Q: The target is a SnoaL-like domain-containing protein: MTPEDTTAWSLARLNTSFFHHYDRREYDELLELFAPDALYEVHGRKLRGHAEIQDVLNARSGPEVTVRHLVANQHFHSIGDGTAQATVSLLAYGGPTPVDDGPALYPAANAGHIVELDDHYRLDNGHWRITHRAARPILAPAPDKTSSS

The starting design is a 71-residue minibinder: MVNLKVPIVEDDFFNPALLRAIYDKVKEVDENEGLRAGSKIYVDYQGFRYVFELTDKGFLKLIRMSYIKSQ

In silico complex, binder last:
């Protein structure tokens, strides 16, 4: 296995851990995956460092909403000595948390909404961290004209 | 600086048509009564009801989501 292959596996694990924590609102664990000086670009905003990222995380819905992110197509197109860059695909689903043991229901119109992440990573003292993450919407369902008033 | 008239929806599982409906409702509430921290925004879209609360940091926080049985 090449050093580049080892890096790609480590970063793929970082991203699956990220969205595991994100979906479970485990923000201390999530923040540790960002470098202390990380830039997070989301929803037209630029957030620098853990304090600003924490403010955005605190604006998310609570456990009364069930959310799952699926990360896929992780393409590490640049791997250097202790650095890397990737394009990553992301699907997100959310619906009201059921009061029983059944699954949350989600709006069918959200199927096929795909976001891409443009990522930079750095190896800091044996730990890979995100230094820059920029989210871009890539695919969205067409509006349903019969549903609008 | 925080601009309460252009609030940010952080949850990322909304499609663009729903986001447009949310922001149309924000504009309607602002025009009718003005926006302030604590303002509630109610959106019904494709069988679901969404309740947002405008925070003093300029976010629309989704505080409730419910499935409304279709007719």
């Amino acid at each position: 296995m090449t050093p580049e292959d080892t890096t790609a596996w480590s970063l793929a694990r970082l991203n699956t851990s990220f969205f595991h924590h994100y979906d479970r609102r485990e923000y201390d664990e999530l923040l540790e995956l960002f470098a202390p000086d990380a830039l997070y670009e989301v929803h037209g905003r630029k957030l620098r460092g853990h304090a600003e990222i924490q403010d955005v995380l605190n604006a998310r819905s609570g456990p009364e909403v069930t959310v799952r992110h699926l990360v896929a197509n992780q393409h590490f197109h640049s791997i250097g000595d202790g650095t890397a860059q990737a394009t990553v695909s992301l699907l997100a689903y959310g619906g009201p948390t059921p009061v029983d043991d059944g699954p949350a229901l989600y709006p069918a119109a959200n199927a096929g909404h795909i976001v891409e992440l443009d990522d930079h990573y750095r190896l800091d003292n044996g730990h890979w961290r995100i230094t820059h993450r920029a989210a871009r919407p890539i695919l969205a369902p067409a509006p349903d004209k019969t549903s609008s008033s | 600086m925080v601009n309460l008239k252009v609030p940010i929806v952080e949850d990322d599982f909304f499609n663009p048509a729903l986001l447009r409906a949310i922001y149309d409702k924000v504009k309607e509430v602002d025009e009718n009564e003005g926006l302030r921290a604590g303002s509630k925004i109610y959106v019904d879209y494709q069988g679901f009801r969404y309740v947002f609360e405008l925070t003093d940091k300029g976010f629309l926080k989704l505080i409730r989501m419910s499935y409304i049985k279709s007719q």

Where do they meet?

A: A binder loop runs past target His43, Ser61 and Asn110, setting binder Phe13 against target Val67, Ala92, Tyr93 and Gly94. The binder's strands cover the target helix around Val56 and Ala59 and a nonpolar patch around Pro96 and Pro107. All structures and effects on binding here are computed, not measured. Each variant is built on the best design so far, called the reference.

Q: Is the binder predicted to improve with valine in place of Ile8 and aspartate in place of Gln46?

A: No, it is roughly equal, so the reference stays. The smaller valine still rests against target Arg45, and binder position 46 only grazes the target with either side chain.

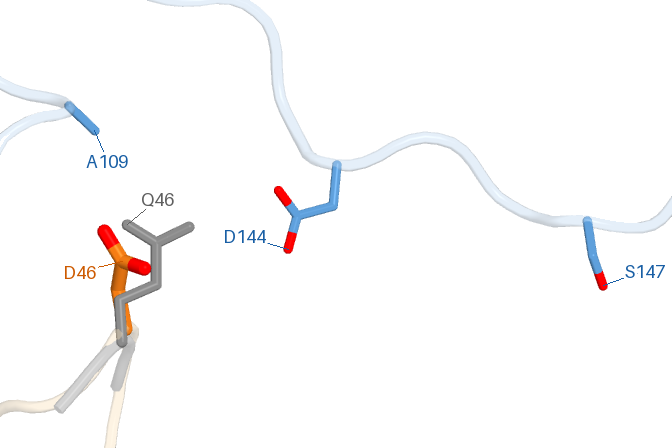
Aspartate (orange) in place of binder Gln46 (gray), with target Ala109, Asp144 and Ser147 in blue. Throughout, dashed lines are the polar contacts of just the one model drawn; the text goes by what most predictions agree on, which may be fewer bonds.

Q: Does it hold on more tightly with serine in place of Asp11 and arginine in place of Phe59?

A: Seemingly not; its predicted grip loosens. Serine trades hydrogen bonds with target Ser61 for a backbone bond to His43. Arginine, on a strand, loses phenylalanine's contact with target Val56 and brings a positive charge near Arg45, which may repel it.

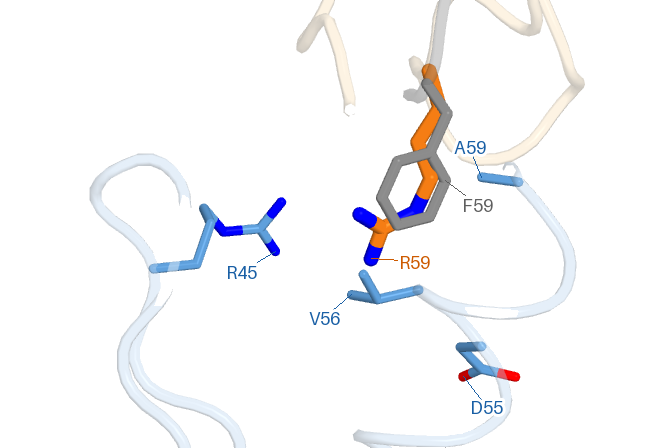
Arginine in place of binder Phe59, with target Arg45, Asp55, Val56 and Ala59.

Q: Do methionine in place of Glu10 and lysine in place of Met65 favour binding?

A: They strongly disfavour it in the prediction, and no reliable pose emerges. In the reference, binder Glu10 hydrogen-bonds to target His43, while binder Met65 lies on target Val65, Gly95, Pro96 and Pro107. A charge on that nonpolar surface is plausibly costly, though neither replacement is isolated.

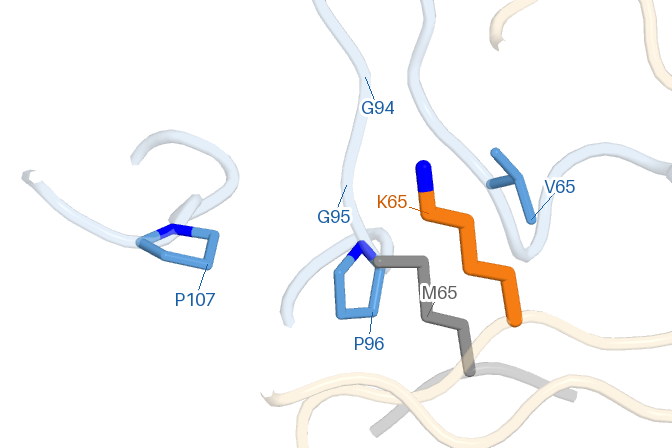
Lysine in place of binder Met65, with target Val65, Gly95, Pro96 and Pro107.

Q: Can serine in place of Val9, glutamine in place of Glu10 and valine in place of Phe13 beat the reference?

A: No, that variant is predicted to fall short. Serine meets target Arg60 and glutamine keeps a backbone bond to His43, but valine retains none of phenylalanine's steady contacts. It is probably too short to reach the target surface around Ala92.

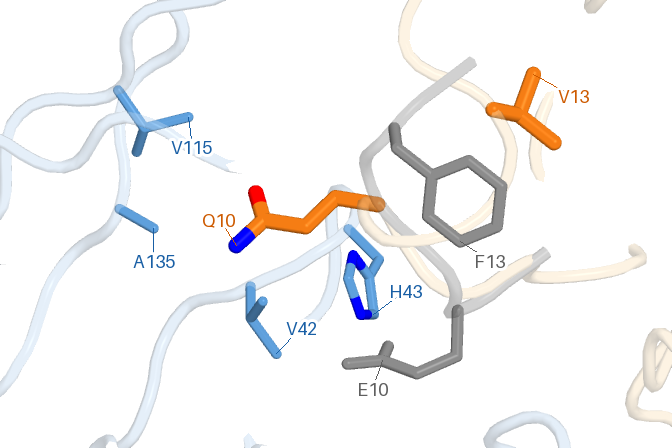
Valine in place of binder Phe13 and glutamine in place of Glu10, with target Val42, His43, Val115 and Ala135, the old binder overlaid on the new pose.

Q: Are aspartate in place of Glu10, glutamate in place of Lys61 and lysine in place of Ile63 a predicted improvement?

A: No, roughly equal. Aspartate takes over the hydrogen bonds to target Ser61 from binder Asp11, and binder Val9 now bonds to target His43 through its backbone. Glutamate loses lysine's bond to target Asn58, while binder position 63 stays peripheral. Gains and losses may cancel.

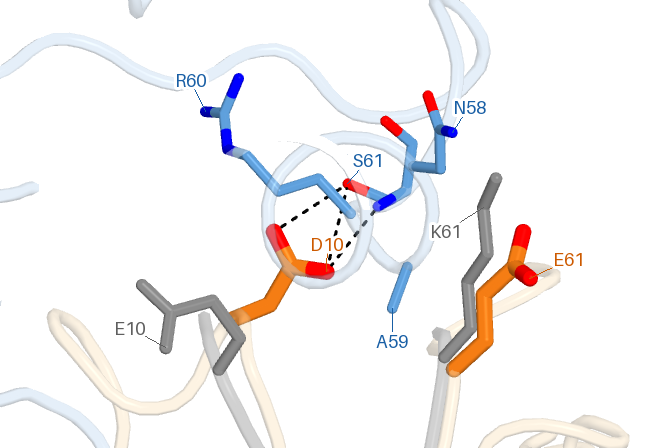
Aspartate in place of binder Glu10 and glutamate in place of Lys61, with target Asn58 to Ser61, the old binder overlaid on the new pose.

Q: Is the hold tighter with asparagine in place of Phe13, valine in place of Asn15 and tyrosine in place of Leu62?

A: Seemingly not; the modelled grip loosens. Asparagine loses the ring's packing against target Val65, Val67 and Gly94, and valine gives up hydrogen bonds to target Ala109 and Asn110. Tyrosine's new backbone bonds to target Ala59 and Ser61 apparently cannot compensate.

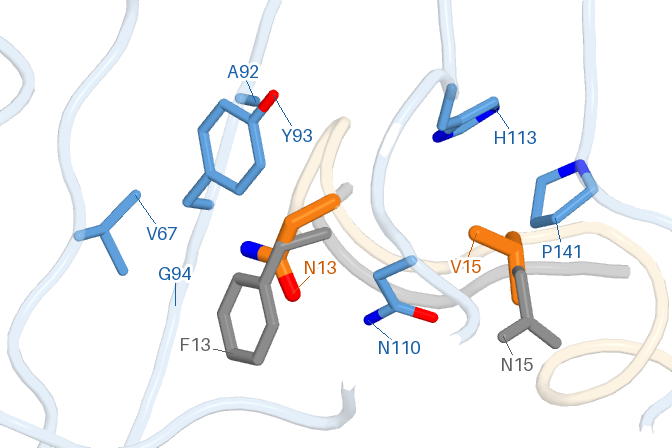
Asparagine in place of binder Phe13 and valine in place of Asn15, with target Val67, Ala92, Asn110 and Pro141.

Q: Do asparagine in place of Glu10 and leucine in place of Phe48 favour or disfavour binding?

A: Neither, by the prediction. Asparagine bonds to the backbone of target Val56 instead of to His43. Leucine leaves target Leu105 and Tyr106 but still covers Pro96 and Pro107, which may be the more important part of that patch.

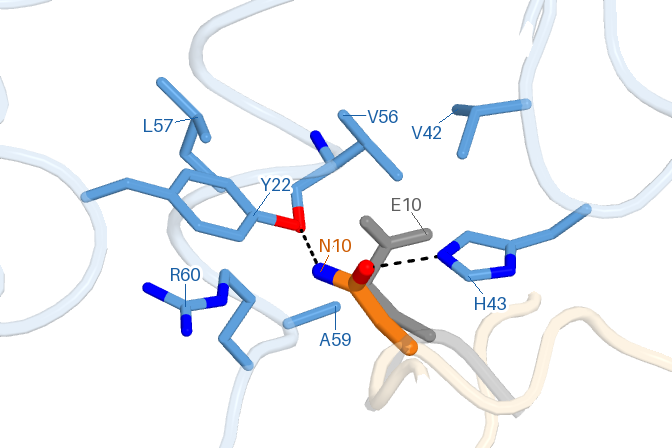
Asparagine in place of binder Glu10, with target His43, Val56, Ala59 and Arg60.

Q: Can a variant with serine in place of Asp11 and tyrosine in place of Asn15 out-bind the reference?

A: Yes, it is predicted to, and it becomes the reference. Tyrosine exchanges asparagine's hydrogen bonds for packing across target Ala109, Asn110, His113 and Pro141. Serine releases target Ser61, while neighbouring binder Asp12 gains a bond to target Tyr22. Either replacement could be responsible, but serine's presence here suggests that arginine was the trouble in their earlier pairing.

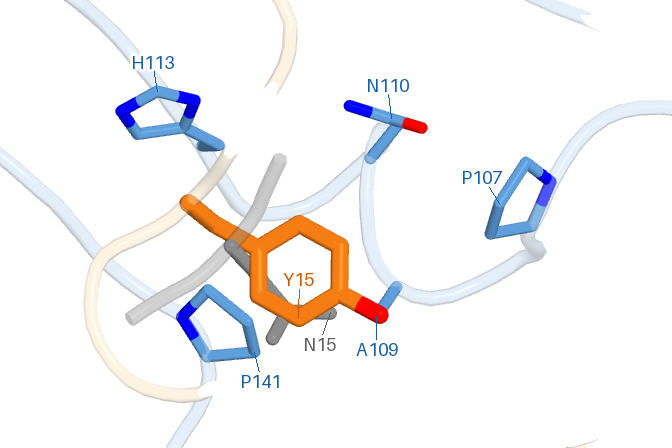
Tyrosine in place of binder Asn15, with target Ala109, Asn110, His113 and Pro141.

Q: Is an improvement expected from glutamine in place of Phe14, arginine in place of Lys57 and lysine in place of Leu62?

A: No, a large step backward. Glutamine meets target His43, and arginine preserves the salt bridge to target Asp55. However, lysine loses leucine's contact with target Val65, and binder Phe13 slips off target Val65 and Val67. Disturbing this nonpolar cluster may contribute.

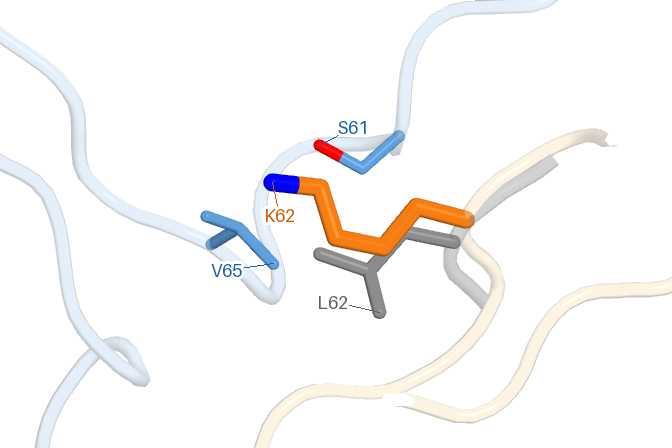
Lysine in place of binder Leu62, with target Ser61 and Val65.

Q: Does the grip tighten with leucine in place of Val6, glutamate in place of Asp12 and methionine in place of Phe13?

A: Seemingly not; the computed grip stays similar. Leucine remains marginal, and glutamate loses its links to target Tyr22 and Arg60 while reaching Leu90 and His113. Methionine still covers target Val67, Ala92, Tyr93 and Gly94, suggesting that a long nonpolar chain can stand in for the ring.

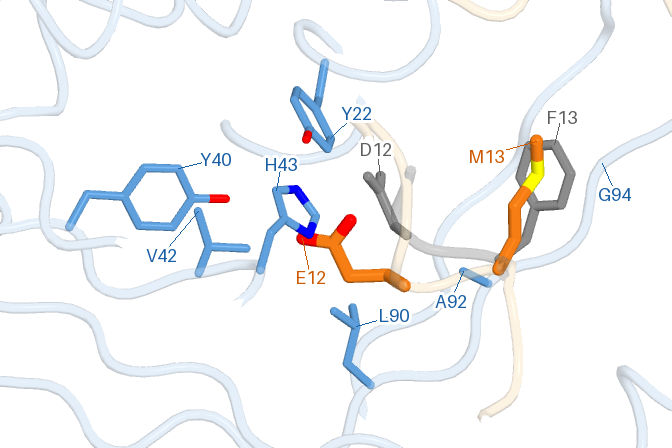
Methionine in place of binder Phe13 and glutamate in place of Asp12, with target Tyr22, Leu90, Ala92 and Gly94.

Q: How is binding affected by tryptophan in place of Phe13, threonine in place of Tyr50 and glutamate in place of Leu60?

A: It is heavily disfavoured in the prediction, with no trustworthy pose to explain why. Tryptophan may be too bulky for phenylalanine's site. Binder Tyr50 and Leu60 sit on strands with little or no target contact, so replacing them might instead unsettle the fold.

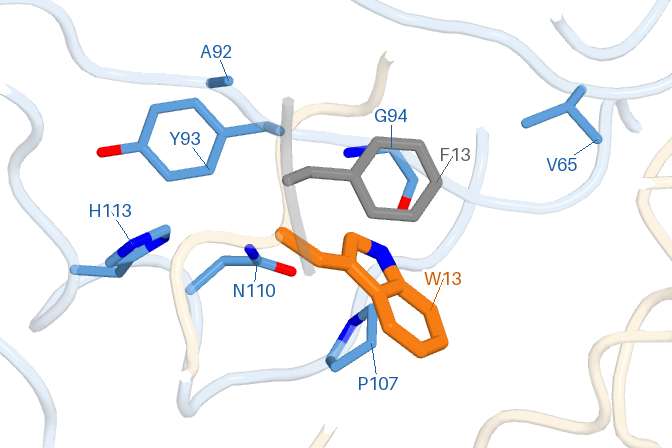
Tryptophan in place of binder Phe13, overlaid on the reference pose, with target Val65, Ala92, Tyr93 and Asn110.

Q: Can glutamate in place of Ile8, histidine in place of Tyr45 and aspartate in place of Lys61 outdo the reference?

A: No, the variant is predicted to fall far short, and its placement is uncertain. In the reference, the isoleucine leans on target Arg45, the lysine on target Ala59 and Arg60, and the tyrosine makes no lasting contact. Lost packing is possible, but the cause is unresolved.

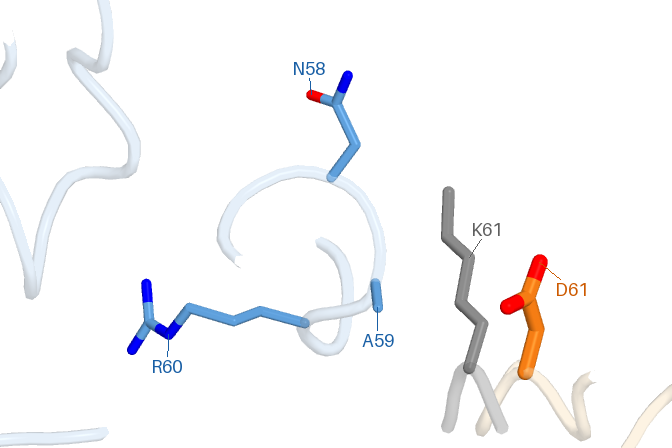
Aspartate in place of binder Lys61, with target Asn58, Ala59 and Arg60.

Q: Do valine in place of Phe59, alanine in place of Lys61 and aspartate in place of Ser66 improve the prediction?

A: No, they are a step backward. Valine and alanine both keep target Ala59, but between them lose Asp55, Val56 and Arg60. Aspartate, like serine, only brushes target Pro96. The shorter side chains probably cover too little of the target helix.

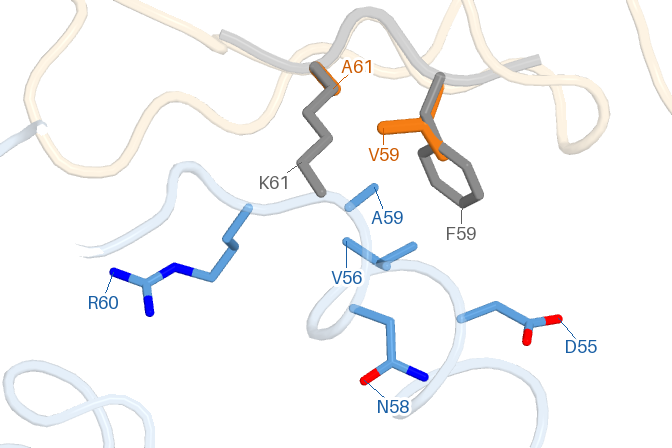
Valine in place of binder Phe59 and alanine in place of Lys61, with target Asp55, Val56, Ala59 and Arg60.

Q: Does the binder hold more firmly with alanine in place of Val9, aspartate in place of Glu10 and serine in place of Tyr15?

A: Seemingly yes, as modelled, and this becomes the reference. Alanine tucks against target Ala59 and Arg60, its backbone bonding to His43. Aspartate trades a salt bridge with target Arg60 for hydrogen bonds to Ser61, and serine swaps tyrosine's packing for bonds to target Asn110. Smaller side chains may together let the loop settle closer.

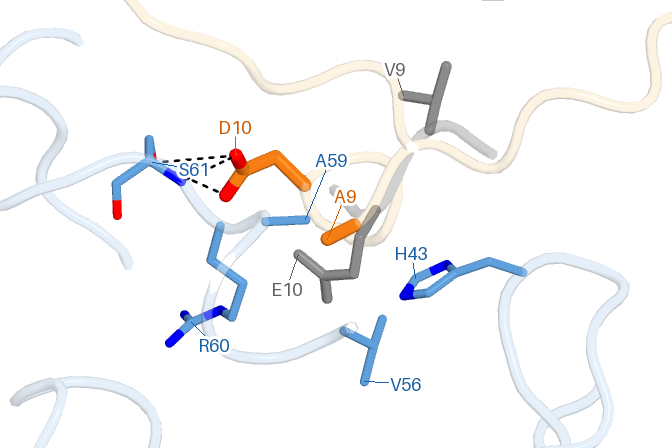
Aspartate in place of binder Glu10 and alanine in place of Val9, with target His43, Ala59, Arg60 and Ser61, the old binder overlaid on the new pose.

Q: Is binding favoured by tyrosine in place of Ala17 and phenylalanine in place of Tyr45?

A: Predicted binding is neither helped nor hurt. The new tyrosine, on the binder's helix, bonds to the backbone of target Pro141 and lies against Ala142 and Pro143, without evident benefit. Phenylalanine makes no stable target contact.

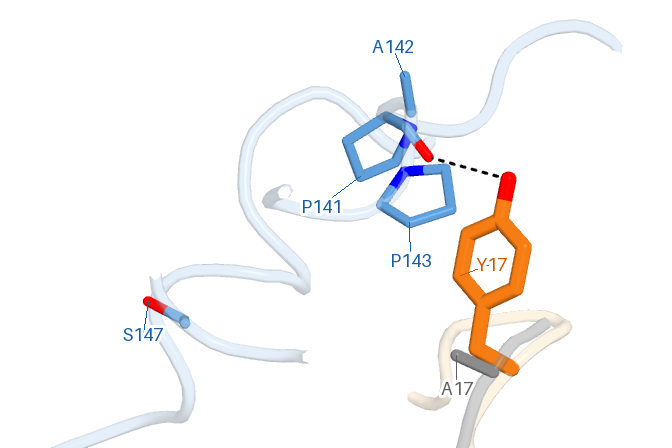
Tyrosine in place of binder Ala17, with target Pro141, Ala142 and Pro143.

Q: Can a variant with aspartate in place of Lys5, tyrosine in place of Ala17 and tyrosine in place of Phe59 out-bind the reference?

A: No, the prediction is a tie. Aspartate adds a backbone bond to target Arg45, and binder Tyr17 touches target Pro143. Binder Tyr59 covers target Asp55, Val56 and Ala59 just as phenylalanine does, so either ring seems to serve.

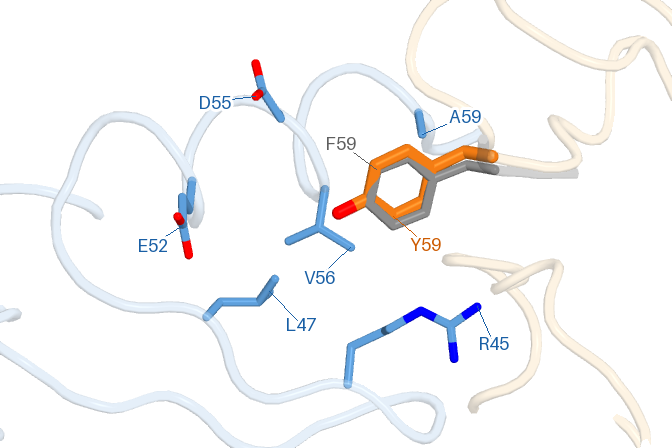
Tyrosine in place of binder Phe59, with target Arg45, Asp55, Val56 and Ala59.

Q: Are threonine in place of Pro7, glutamate in place of Asp10 and tryptophan in place of Phe48 expected to be an improvement?

A: No, roughly equal. Threonine adds a hydrogen bond to target Arg45, and glutamate keeps target Ser61 while forming a salt bridge with Arg60. Tryptophan retains target Pro96, Tyr106 and Pro107 but loses Leu105. Lost bonds to target His43 and Asn58 elsewhere may offset the gains.

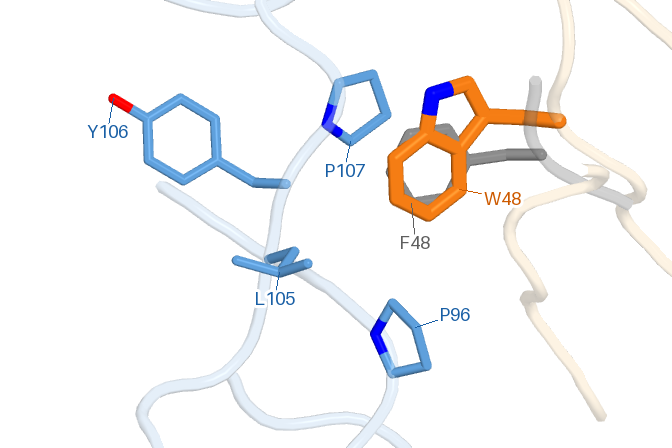
Tryptophan in place of binder Phe48, with target Pro96, Leu105, Tyr106 and Pro107.

Q: Which design is best overall?

A: The one carrying Ala9, Asp10, Ser11 and Ser15, predicted to bind far better than the start: MVNLKVPIADSDFFSPALLRAIYDKVKEVDENEGLRAGSKIYVDYQGFRYVFELTDKGFLKLIRMSYIKSQ

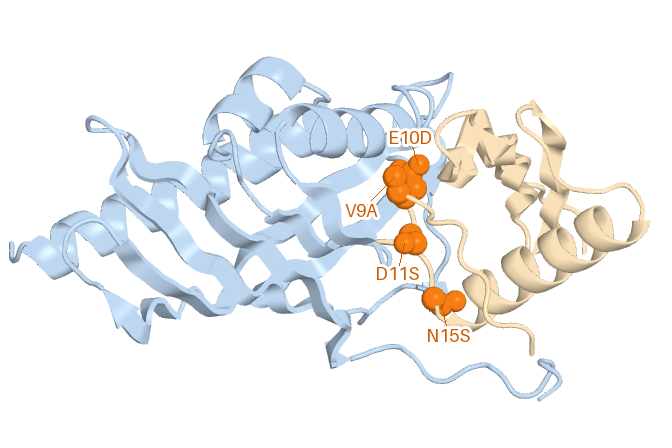
The final complex, with the target pale blue, the binder pale orange and side chains that differ from the start as orange spheres.

Q: What does this target want from a binder?

A: The predictions favour small residues at binder positions 9, 10, 11 and 15, in a loop that hydrogen-bonds to target His43, Ser61 and Asn110, although glutamate also fits at 10. Binder position 13 appears to need phenylalanine or methionine.

On the binder's strands, they favour an aromatic ring at 59 against the target helix, and nonpolar side chains at 48 and 65 over target Pro96 and Pro107, with Leu62 retained alongside.

They argue against positive charges at binder positions 59, 62 and 65, short side chains or tryptophan at 13, and shortening 59 and 61 together. Because every variant combines replacements, each single-position preference remains an inference.